# Antibody Fv variants against an Anaplasma centrale BON domain

The target is the BON domain of the uncharacterized protein in the gshII 5' region of Anaplasma centrale.

Target sequence: DDAAILIKINKELFQHGIFSSITVRVSEGRVLLTGTVDSPDKRLKAERVAWQQSEVKEVVNEIAVDK

Starting VH and VL, each numbered sequentially: VH: EVQLVESGGGLVQPGGSLRLSCAASGFTFSSFRMNWVRQAPGKGLEWVGEIKTSRNEGTTHYAESVKGRFTISRDDSKNSLYLQMNSLKTEDTAVYYCARESEIAPGDEYGEEHEMPWGQGTTVTVSS VL: DIVMTQTPLSLSVTPGQPASISCKSSQSLNLDNIVTFLNWVLQKPGQSPQRLIYEASKRASGVPDRFSGSGSGTDFTLKISRVEAEDVGVYYCMQDLLYDTFGQGTKLEIK

Here is the predicted structure of the unmutated complex.
């Protein structure tokens, strides 16, 4: 269910300290990540978090990196 | 019926080691994150640590009081959770529980995966 | 680390009377407008803990409707509308947003 995927991703982003920087949208198992982070590692971590959720079919990572 | 059964508790001297086990049945063990929680005599509940699923790369996280001394592992083929305790101290004396992390249930849907079962506990006594 | 603070730490209640327990967290437990990561757990004498309330206000399976939870953000309350003898035990609030932490516990006794 899309709401469960959304909440799980947000909880993980919170545990990694990047929740406030990222907006997550989920539709039919497709995850869109947007926002701005201050390093490429954080952008990659957000994508990894999204893929780790069961039932995720696609991740589109539009997070910008702005140091 | 979901069951969690801890074992491996006992008496051990300070500085010693002990390995606890938690046998799971009645659910798909590999799909759930698992926690260890302990309770010292006459005291409250204290979270010890978490292990995530293989989809989450089996990552672990620990309370500061046990970090570096305790290691959580799991064997999904045996439906088993483990706690390796090294360099034990008298303050580690407690009943140790395993508990299943519940799935998140937004809206009105509720099922067995949203339950948070606990085992009956196993007692560890660290005393000279 | 999210600190959970319970008050009171002990309650003595005449059967049939209400009881109320307060829990405060050091950080908001509402990550978004969907889920509140607050649980209430009861440990009856000689038993393992069992969850009573999840998501601040939802009763776990088999929990009588005299138990209710409320609150949001950092302030939460567990109420028992009419205390019965079987309600004796220690009540803990527990957050599960950032791993798990428990309050100190509130011991409920019958007067």
């Amino acid at each position: 269910d899309d709401a469960a995927i959304l909440i799980k991703i947000n909880k993980e982003l919170f545990q990694h300290g990047i929740f406030s920087s990222i907006t997550v949208r989920v539709s039919e198992g497709r995850v869109l990540l947007t926002g701005t982070v201050d390093s490429p590692d954080k952008r990659l971590k957000a994508e990894r978090v999204a893929w780790q959720q069961s039932e995720v079919k696609e991740v589109v990572n539009e997070i910008a990196v702005d140091k | 019926e979901v069951q969690l059964v801890e074992s491996g508790g006992g008496l051990v001297q300070p500085g010693g080691s002990l390995r606890l086990s938690c046998a799971a049945s009645g659910f798909t063990f590999s799909s759930f994150r698992m926690n260890w929680v302990r309770q010292a005599p006459g005291k409250g509940l204290e979270w010890v640590g978490e292990i995530k699923t293989s989809r989450n790369e089996g990552t672990t996280h620990y309370a500061e009081s046990v970090k570096g001394r305790f290691t959580i592992s799991r064997d999904d083929s045996k439906n088993s959770l483990y706690l390796q305790m090294n360099s034990l101290k008298t303050e580690d004396t407690a009943v140790y529980y395993c508990a299943r992390e519940s799935e998140i249930a937004p809206g009105d849907e509720y099922g067995e995966e949203h339950e948070m079962p606990w085992g009956q506990g196993t007692t560890v006594t660290v005393s000279s | 680390d999210i600190v959970m603070t319970q008050t009171p730490l002990s309650l003595s209640v005449t059967p049939g009377q209400p009881a109320s327990i307060s829990c405060k967290s050091s950080q908001s437990l509402n990550l978004d407008n969907i889920v509140t990561f607050l649980n209430w757990v009861l440990q009856k004498p000689g038993q393992s803990p069992q969850r009573l309330i999840y998501e601040a206000s939802k009763r776990a399976s088999g929990v009588p409707d005299r138990f209710s939870g409320s609150g949001s953000g950092t302030d939460f309350t567990l109420k028992i509308s009419r205390v019965e003898a079987e309600d004796v035990g220690v009540y803990y609030c527990m957050q599960d947003l950032l791993y798990d932490t428990f309050g100190q516990g509130t011991k409920l006794e019958i007067k």

All structures and binding effects here are computed predictions, not measurements.

## VH Arg55Gln

VH Arg55 rests against target Gln52, Gln53 and Ser54. The predicted takeaway for Arg55Gln: binding holds steady, and the start remains the current lead. Glutamine keeps only the Gln52 contact but hydrogen-bonds to that residue's backbone, which may offset the lost packing.

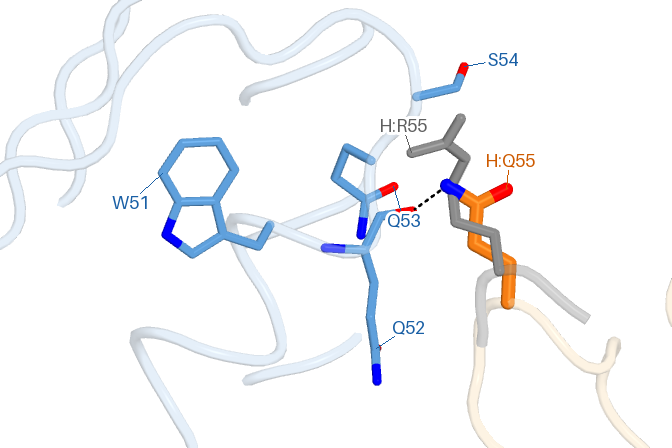
VH Arg55Gln beside target Trp51 to Ser54, with the old side chain gray, the new one orange and target residues blue. Throughout, dashed lines are the polar contacts of just the one model drawn; the text counts only contacts that most of the models share.

## VH Arg33Glu + VH Asn56Gln + VL Asp32Asn + VL Leu98Lys

VH Arg33 forms a salt bridge with target Glu12, and VH Asn56 grazes target Gln52. VL Asp32 hydrogen-bonds to target Asn10, while VL Leu98 lies against target Gln15. Predicted consequence of these edits: slightly strengthened binding. This variant becomes the current lead.

VH Glu33 pairs with target Lys8 despite the nearby negative Glu12, to which VH Gln56 hydrogen-bonds. VL Asn32 meets target Phe19, and VL Lys98 covers target Phe14 and Gln15, bonding to the latter's backbone. No single edit can take the credit.

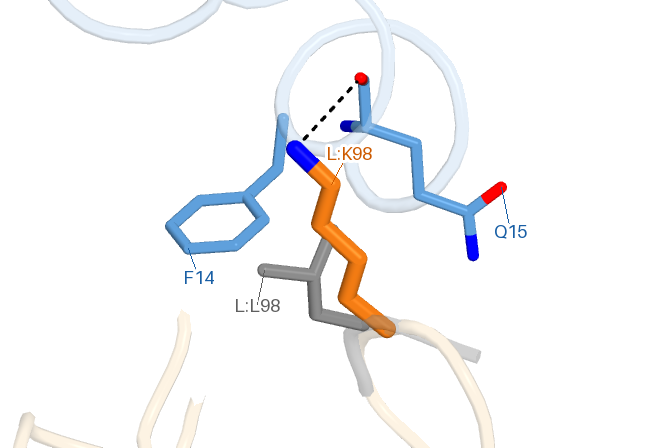
VL Leu98Lys beside target Phe14 and Gln15.

## VH Glu33Lys + VH Lys52Arg + VL Gln27Phe + VL Lys98Phe

VH Glu33 pairs with target Lys8, and VH Lys52 engages target Glu12 and Gln15. VL Gln27 brushes target Phe14, while VL Lys98 covers target Phe14 and Gln15. On evaluation, this variant is predicted to bind more weakly than the current lead and is dropped.

VH Lys33 and VH Arg52 both form salt bridges with target Glu12. Both new phenylalanines reach target Phe14, which VL Leu31 no longer contacts. Crowding there is one possible cause, but the edits are not separated.

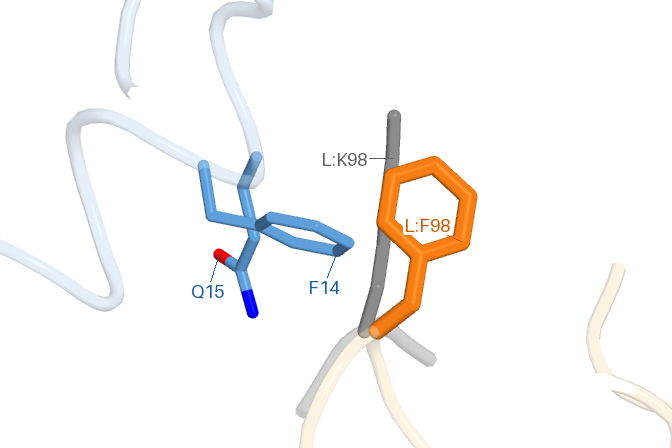
VL Lys98Phe beside target Phe14 and Gln15.

## VL Ile34Met

VL Ile34, in CDR-L1, sits against target Leu6 and Ile7. On this prediction, Ile34Met would make binding slightly stronger, and it joins the current lead. Methionine keeps both contacts and adds target Asn10. Its longer, flexible side chain probably follows the helix surface more closely.

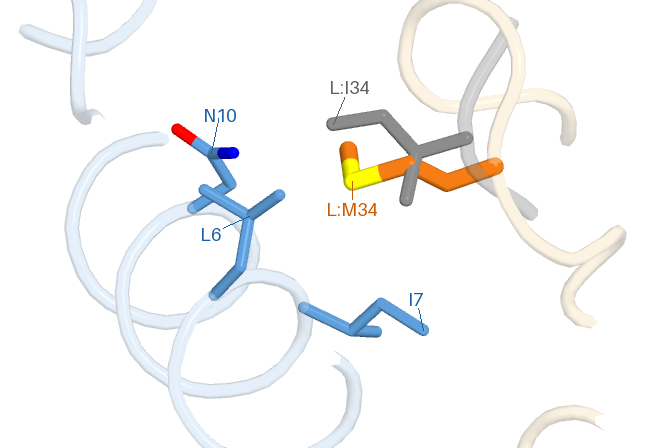
VL Ile34Met beside target Leu6, Ile7 and Asn10.

## VL Leu97Gln

VL Leu97 contacts target Phe14 and has a backbone hydrogen bond with target Gln15. The predicted takeaway for Leu97Gln: binding deteriorates, so leucine stays.

Glutamine retains both interactions, but a polar amide may be a poorer partner for an aromatic ring. Elsewhere, some CDR-L1 packing disappears, as does a salt bridge between VH Glu57 and target Arg48.

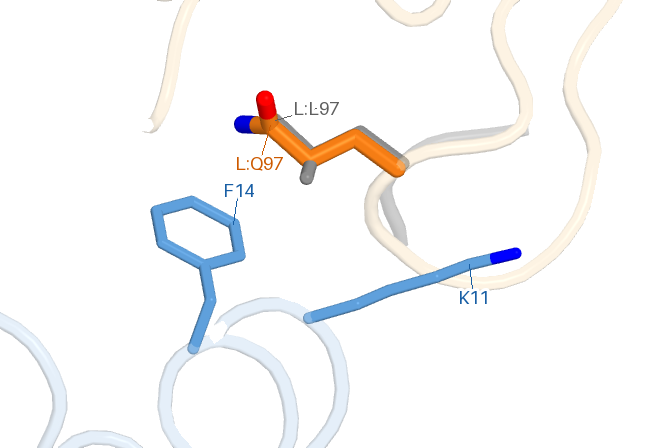
VL Leu97Gln beside target Lys11 and Phe14.

## VH Pro106Ile + VL Gln27Tyr + VL Asp96Gly + VL Leu97Val

VH Pro106 touches target Ala3. VL Gln27 grazes target Phe14, against which VL Leu97 rests. Backbone hydrogen bonds link VL Asp96 to target Lys11 and VL Leu97 to target Gln15. Predicted consequence of these edits: greatly weakened binding. None is kept.

The complex cannot be modelled reliably, so contacts offer no explanation. Glycine might loosen CDR-L3, but any of the edits could contribute.

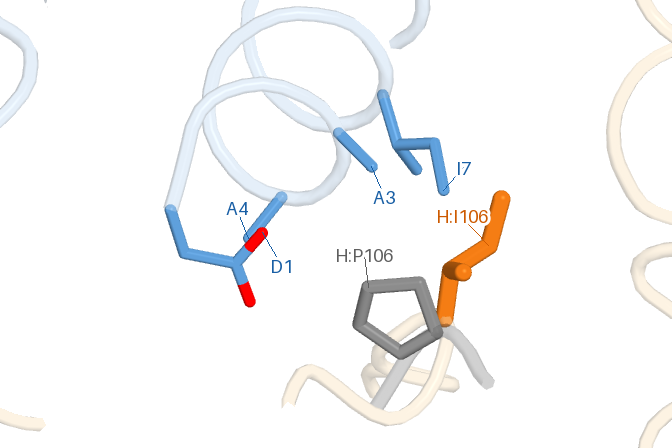
VH Pro106Ile with target Asp1, Ala3, Ala4 and Ile7.

## VL Tyr99Arg

VL Tyr99 only skims target Gln15. Evaluated with Tyr99Arg, the binder is expected to bind about as strongly as the current lead, which stays. Arginine finds no lasting partner on the target, suggesting that this side chain contributes little here.

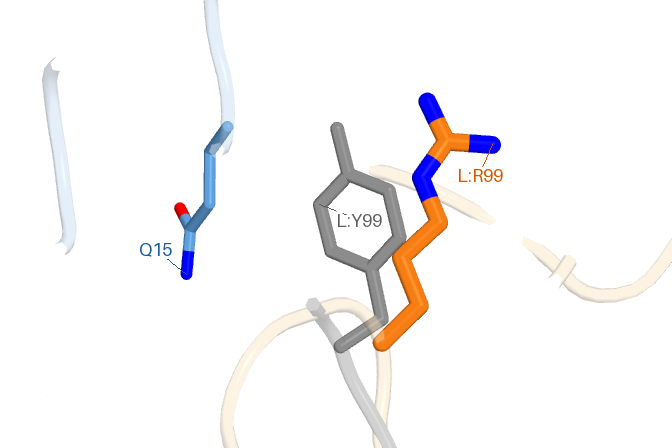
VL Tyr99Arg with target Gln15.

## VH Ile104Tyr

VH Ile104, in CDR-H3, lies across target Ile7 and Lys8. On this prediction, Ile104Tyr would make binding little different, so isoleucine stays. Tyrosine keeps only the Ile7 contact, and that hydrophobic packing may be enough.

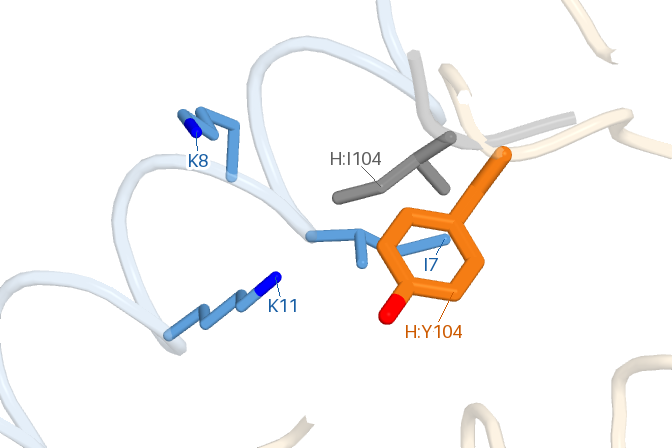
VH Ile104Tyr beside target Ile7, Lys8 and Lys11.

## VH Glu57Tyr

VH Glu57, in CDR-H2, forms a salt bridge with target Arg48. The predicted takeaway for Glu57Tyr: binding deteriorates, and the edit is dropped.

Tyrosine merely brushes target Gln52. Losing the negative charge is a plausible cause, although the bridge also vanishes without penalty in some variants that keep the glutamate.

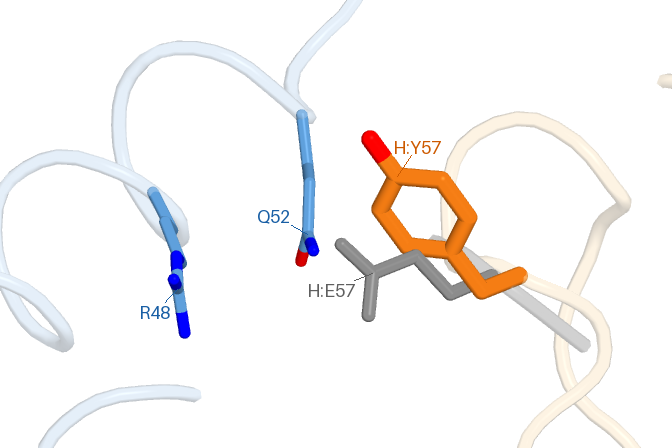
VH Glu57Tyr with target Arg48 and Gln52.

## VH Glu57Asn + VL Leu31Val + VL Asn32Met + VL Met34Val

VH Glu57 pairs with target Arg48. VL Leu31 nestles among target Asn10, Lys11, Phe14 and Phe19. VL Asn32 touches target Phe19, and VL Met34 spans target Leu6, Ile7 and Asn10. Predicted consequence of these edits: greatly weakened binding. The current lead stands.

VH Asn57 loses the salt bridge, VL Val31 loses target Lys11 and Phe14, and VL Val34 reaches only target Ile7. VL Met32 adds target Asn10. The short valines and missing charge may share the blame.

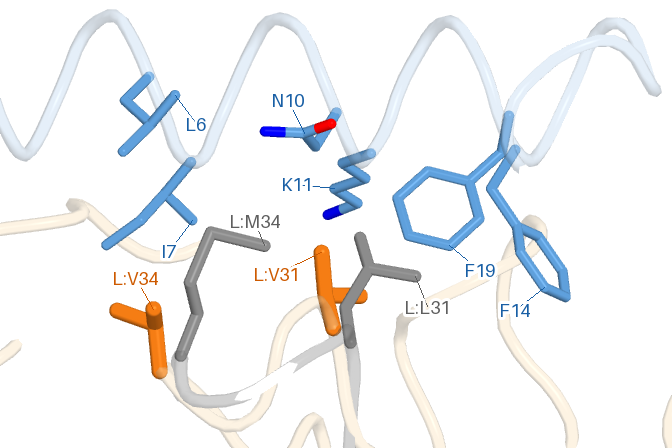
VL Leu31Val + VL Met34Val with target Leu6, Ile7, Asn10, Lys11, Phe14 and Phe19.

## VL Leu31Ile

VL Leu31 contacts target Asn10, Lys11, Phe14 and Phe19. Evaluated with Leu31Ile, the binder roughly matches the current lead in predicted binding, so leucine stays. Isoleucine gives up Lys11 but, unlike valine, still reaches both aromatic rings, which may explain the tolerance.

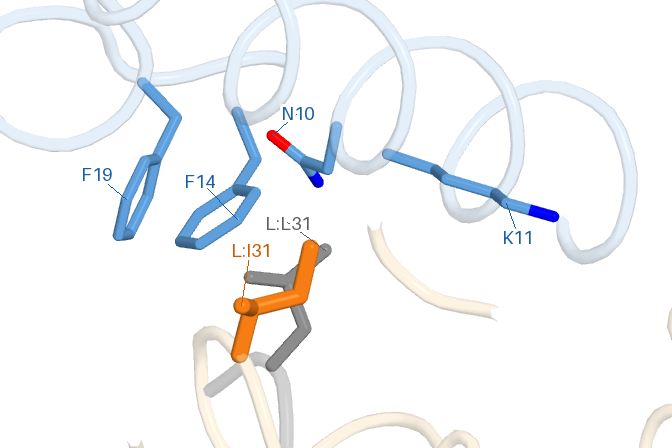
VL Leu31Ile beside target Asn10, Lys11, Phe14 and Phe19.

## VH Glu33Ile + VL Met34Ile

VH Glu33 pairs with target Lys8 near target Glu12, and VL Met34 spans target Leu6, Ile7 and Asn10. On this prediction, the edits would leave binding about the same. Neither is kept.

VH Ile33 has no stable target contact, and VL Ile34 touches only target Ile7. Removing the glutamate eliminates both an attraction and a repulsion, which may roughly cancel.

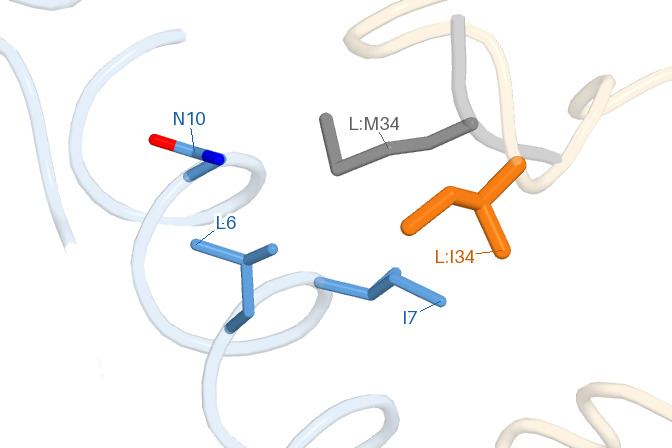
VL Met34Ile beside target Leu6, Ile7 and Asn10.

## VH Arg55Asn + VL Asn32Leu + VL Leu97Ile + VL Lys98Asn

VH Arg55 lies along target Gln52 to Ser54, and VL Asn32 meets target Phe19. VL Leu97 and VL Lys98 both engage target Phe14 and Gln15. The predicted takeaway for these edits: binding holds steady, leaving the current lead unchanged.

VH Asn55 scarcely reaches target Gln52, and VL Asn98 loses target Gln15. VL Leu32 adds target Leu6 and Asn10, while VL Ile97 preserves leucine's contacts. Gains and losses may balance.

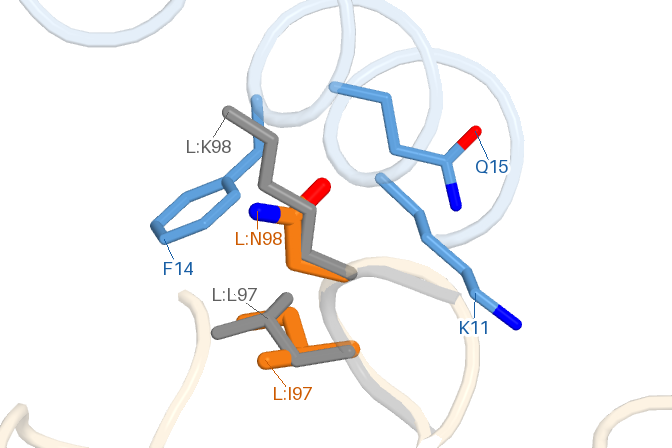
VL Leu97Ile + VL Lys98Asn beside target Lys11, Phe14 and Gln15.

## VL Met34Gln

VL Met34 covers target Leu6, Ile7 and Asn10. Predicted consequence of Met34Gln: preserved binding, and methionine stays. The similarly long glutamine loses Ile7 but hydrogen-bonds to Asn10, perhaps an even trade.

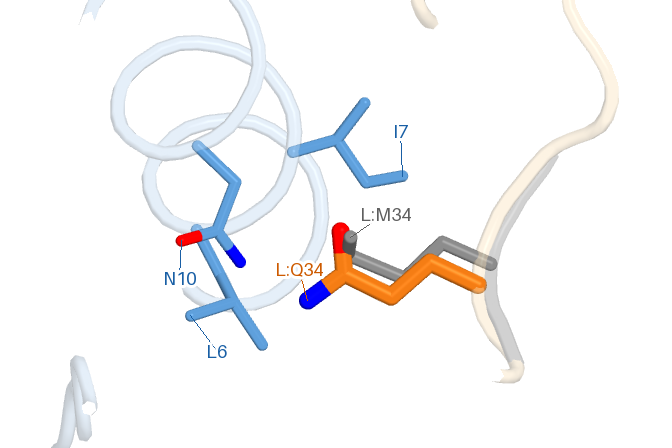
VL Met34Gln beside target Leu6, Ile7 and Asn10.

## VH Pro106Val + VL Asp100Trp

VH Pro106 touches target Ala3, while VL Asp100 has no consistent target contact. On evaluation, this variant is predicted to bind more strongly than the current lead and replaces it.

VH Val106 contacts target Ala3 and Ala4, plausibly a good fit for that small hydrophobic patch. VL Trp100 still lacks a target partner, but neighbouring VL Tyr99 settles against target Gln15, so an indirect effect is possible. Neither edit is tested alone.

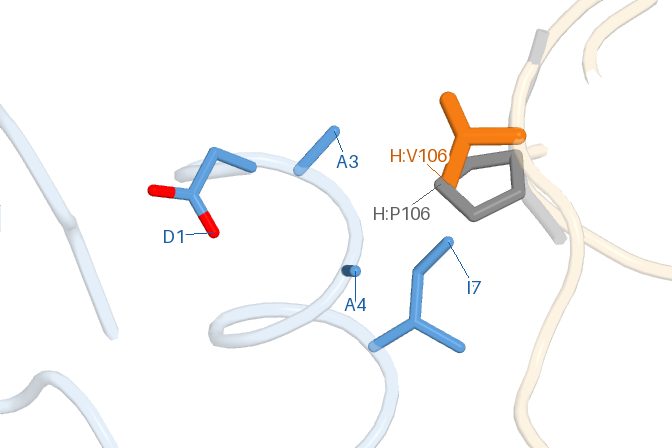
VH Pro106Val beside target Asp1, Ala3, Ala4 and Ile7.

## The best design and what the predictions favor

The best design carries VH Arg33Glu + Asn56Gln + Pro106Val and VL Asp32Asn + Ile34Met + Leu98Lys + Asp100Trp. Its predicted binding is far stronger than that of the start.

Final sequence: VH: EVQLVESGGGLVQPGGSLRLSCAASGFTFSSFEMNWVRQAPGKGLEWVGEIKTSRQEGTTHYAESVKGRFTISRDDSKNSLYLQMNSLKTEDTAVYYCARESEIAVGDEYGEEHEMPWGQGTTVTVSS VL: DIVMTQTPLSLSVTPGQPASISCKSSQSLNLNNMVTFLNWVLQKPGQSPQRLIYEASKRASGVPDRFSGSGSGTDFTLKISRVEAEDVGVYYCMQDLKYWTFGQGTKLEIK

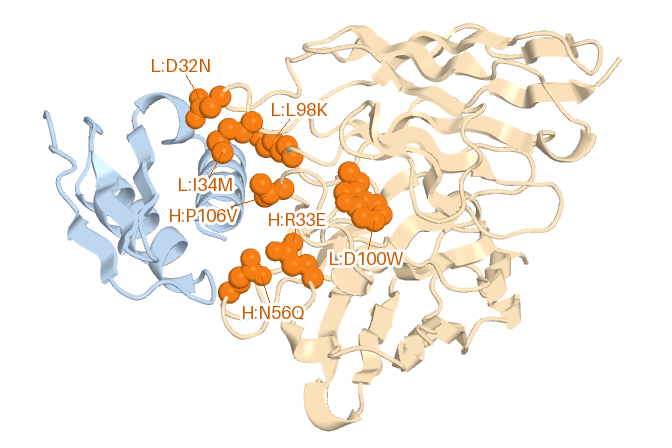
The final complex, with the target pale blue, the binder pale orange and side chains that differ from the start as orange spheres.

The predictions favor hydrophobic side chains along the target's helical face: leucine or isoleucine at VL 31 against target Phe14 and Phe19, and at VL 97 against target Phe14. VL 34 suits a long methionine or glutamine reaching target Leu6 and Asn10. VH 104 covers target Ile7 with isoleucine or tyrosine, and valine at VH 106 is favored together with VL Trp100.

Around this core, the best model pairs VH Glu33 with target Lys8, VH Lys52 with target Glu12, VH Glu101 with target Lys11, and VH Glu57 with target Arg48. VH 55 and VL 99 tolerate the changes tried. The predictions argue against removing the acid at VH 57, placing glutamine at VL 97 and, on evidence from combined edits only, shortening VL 31 and VL 34 to valine.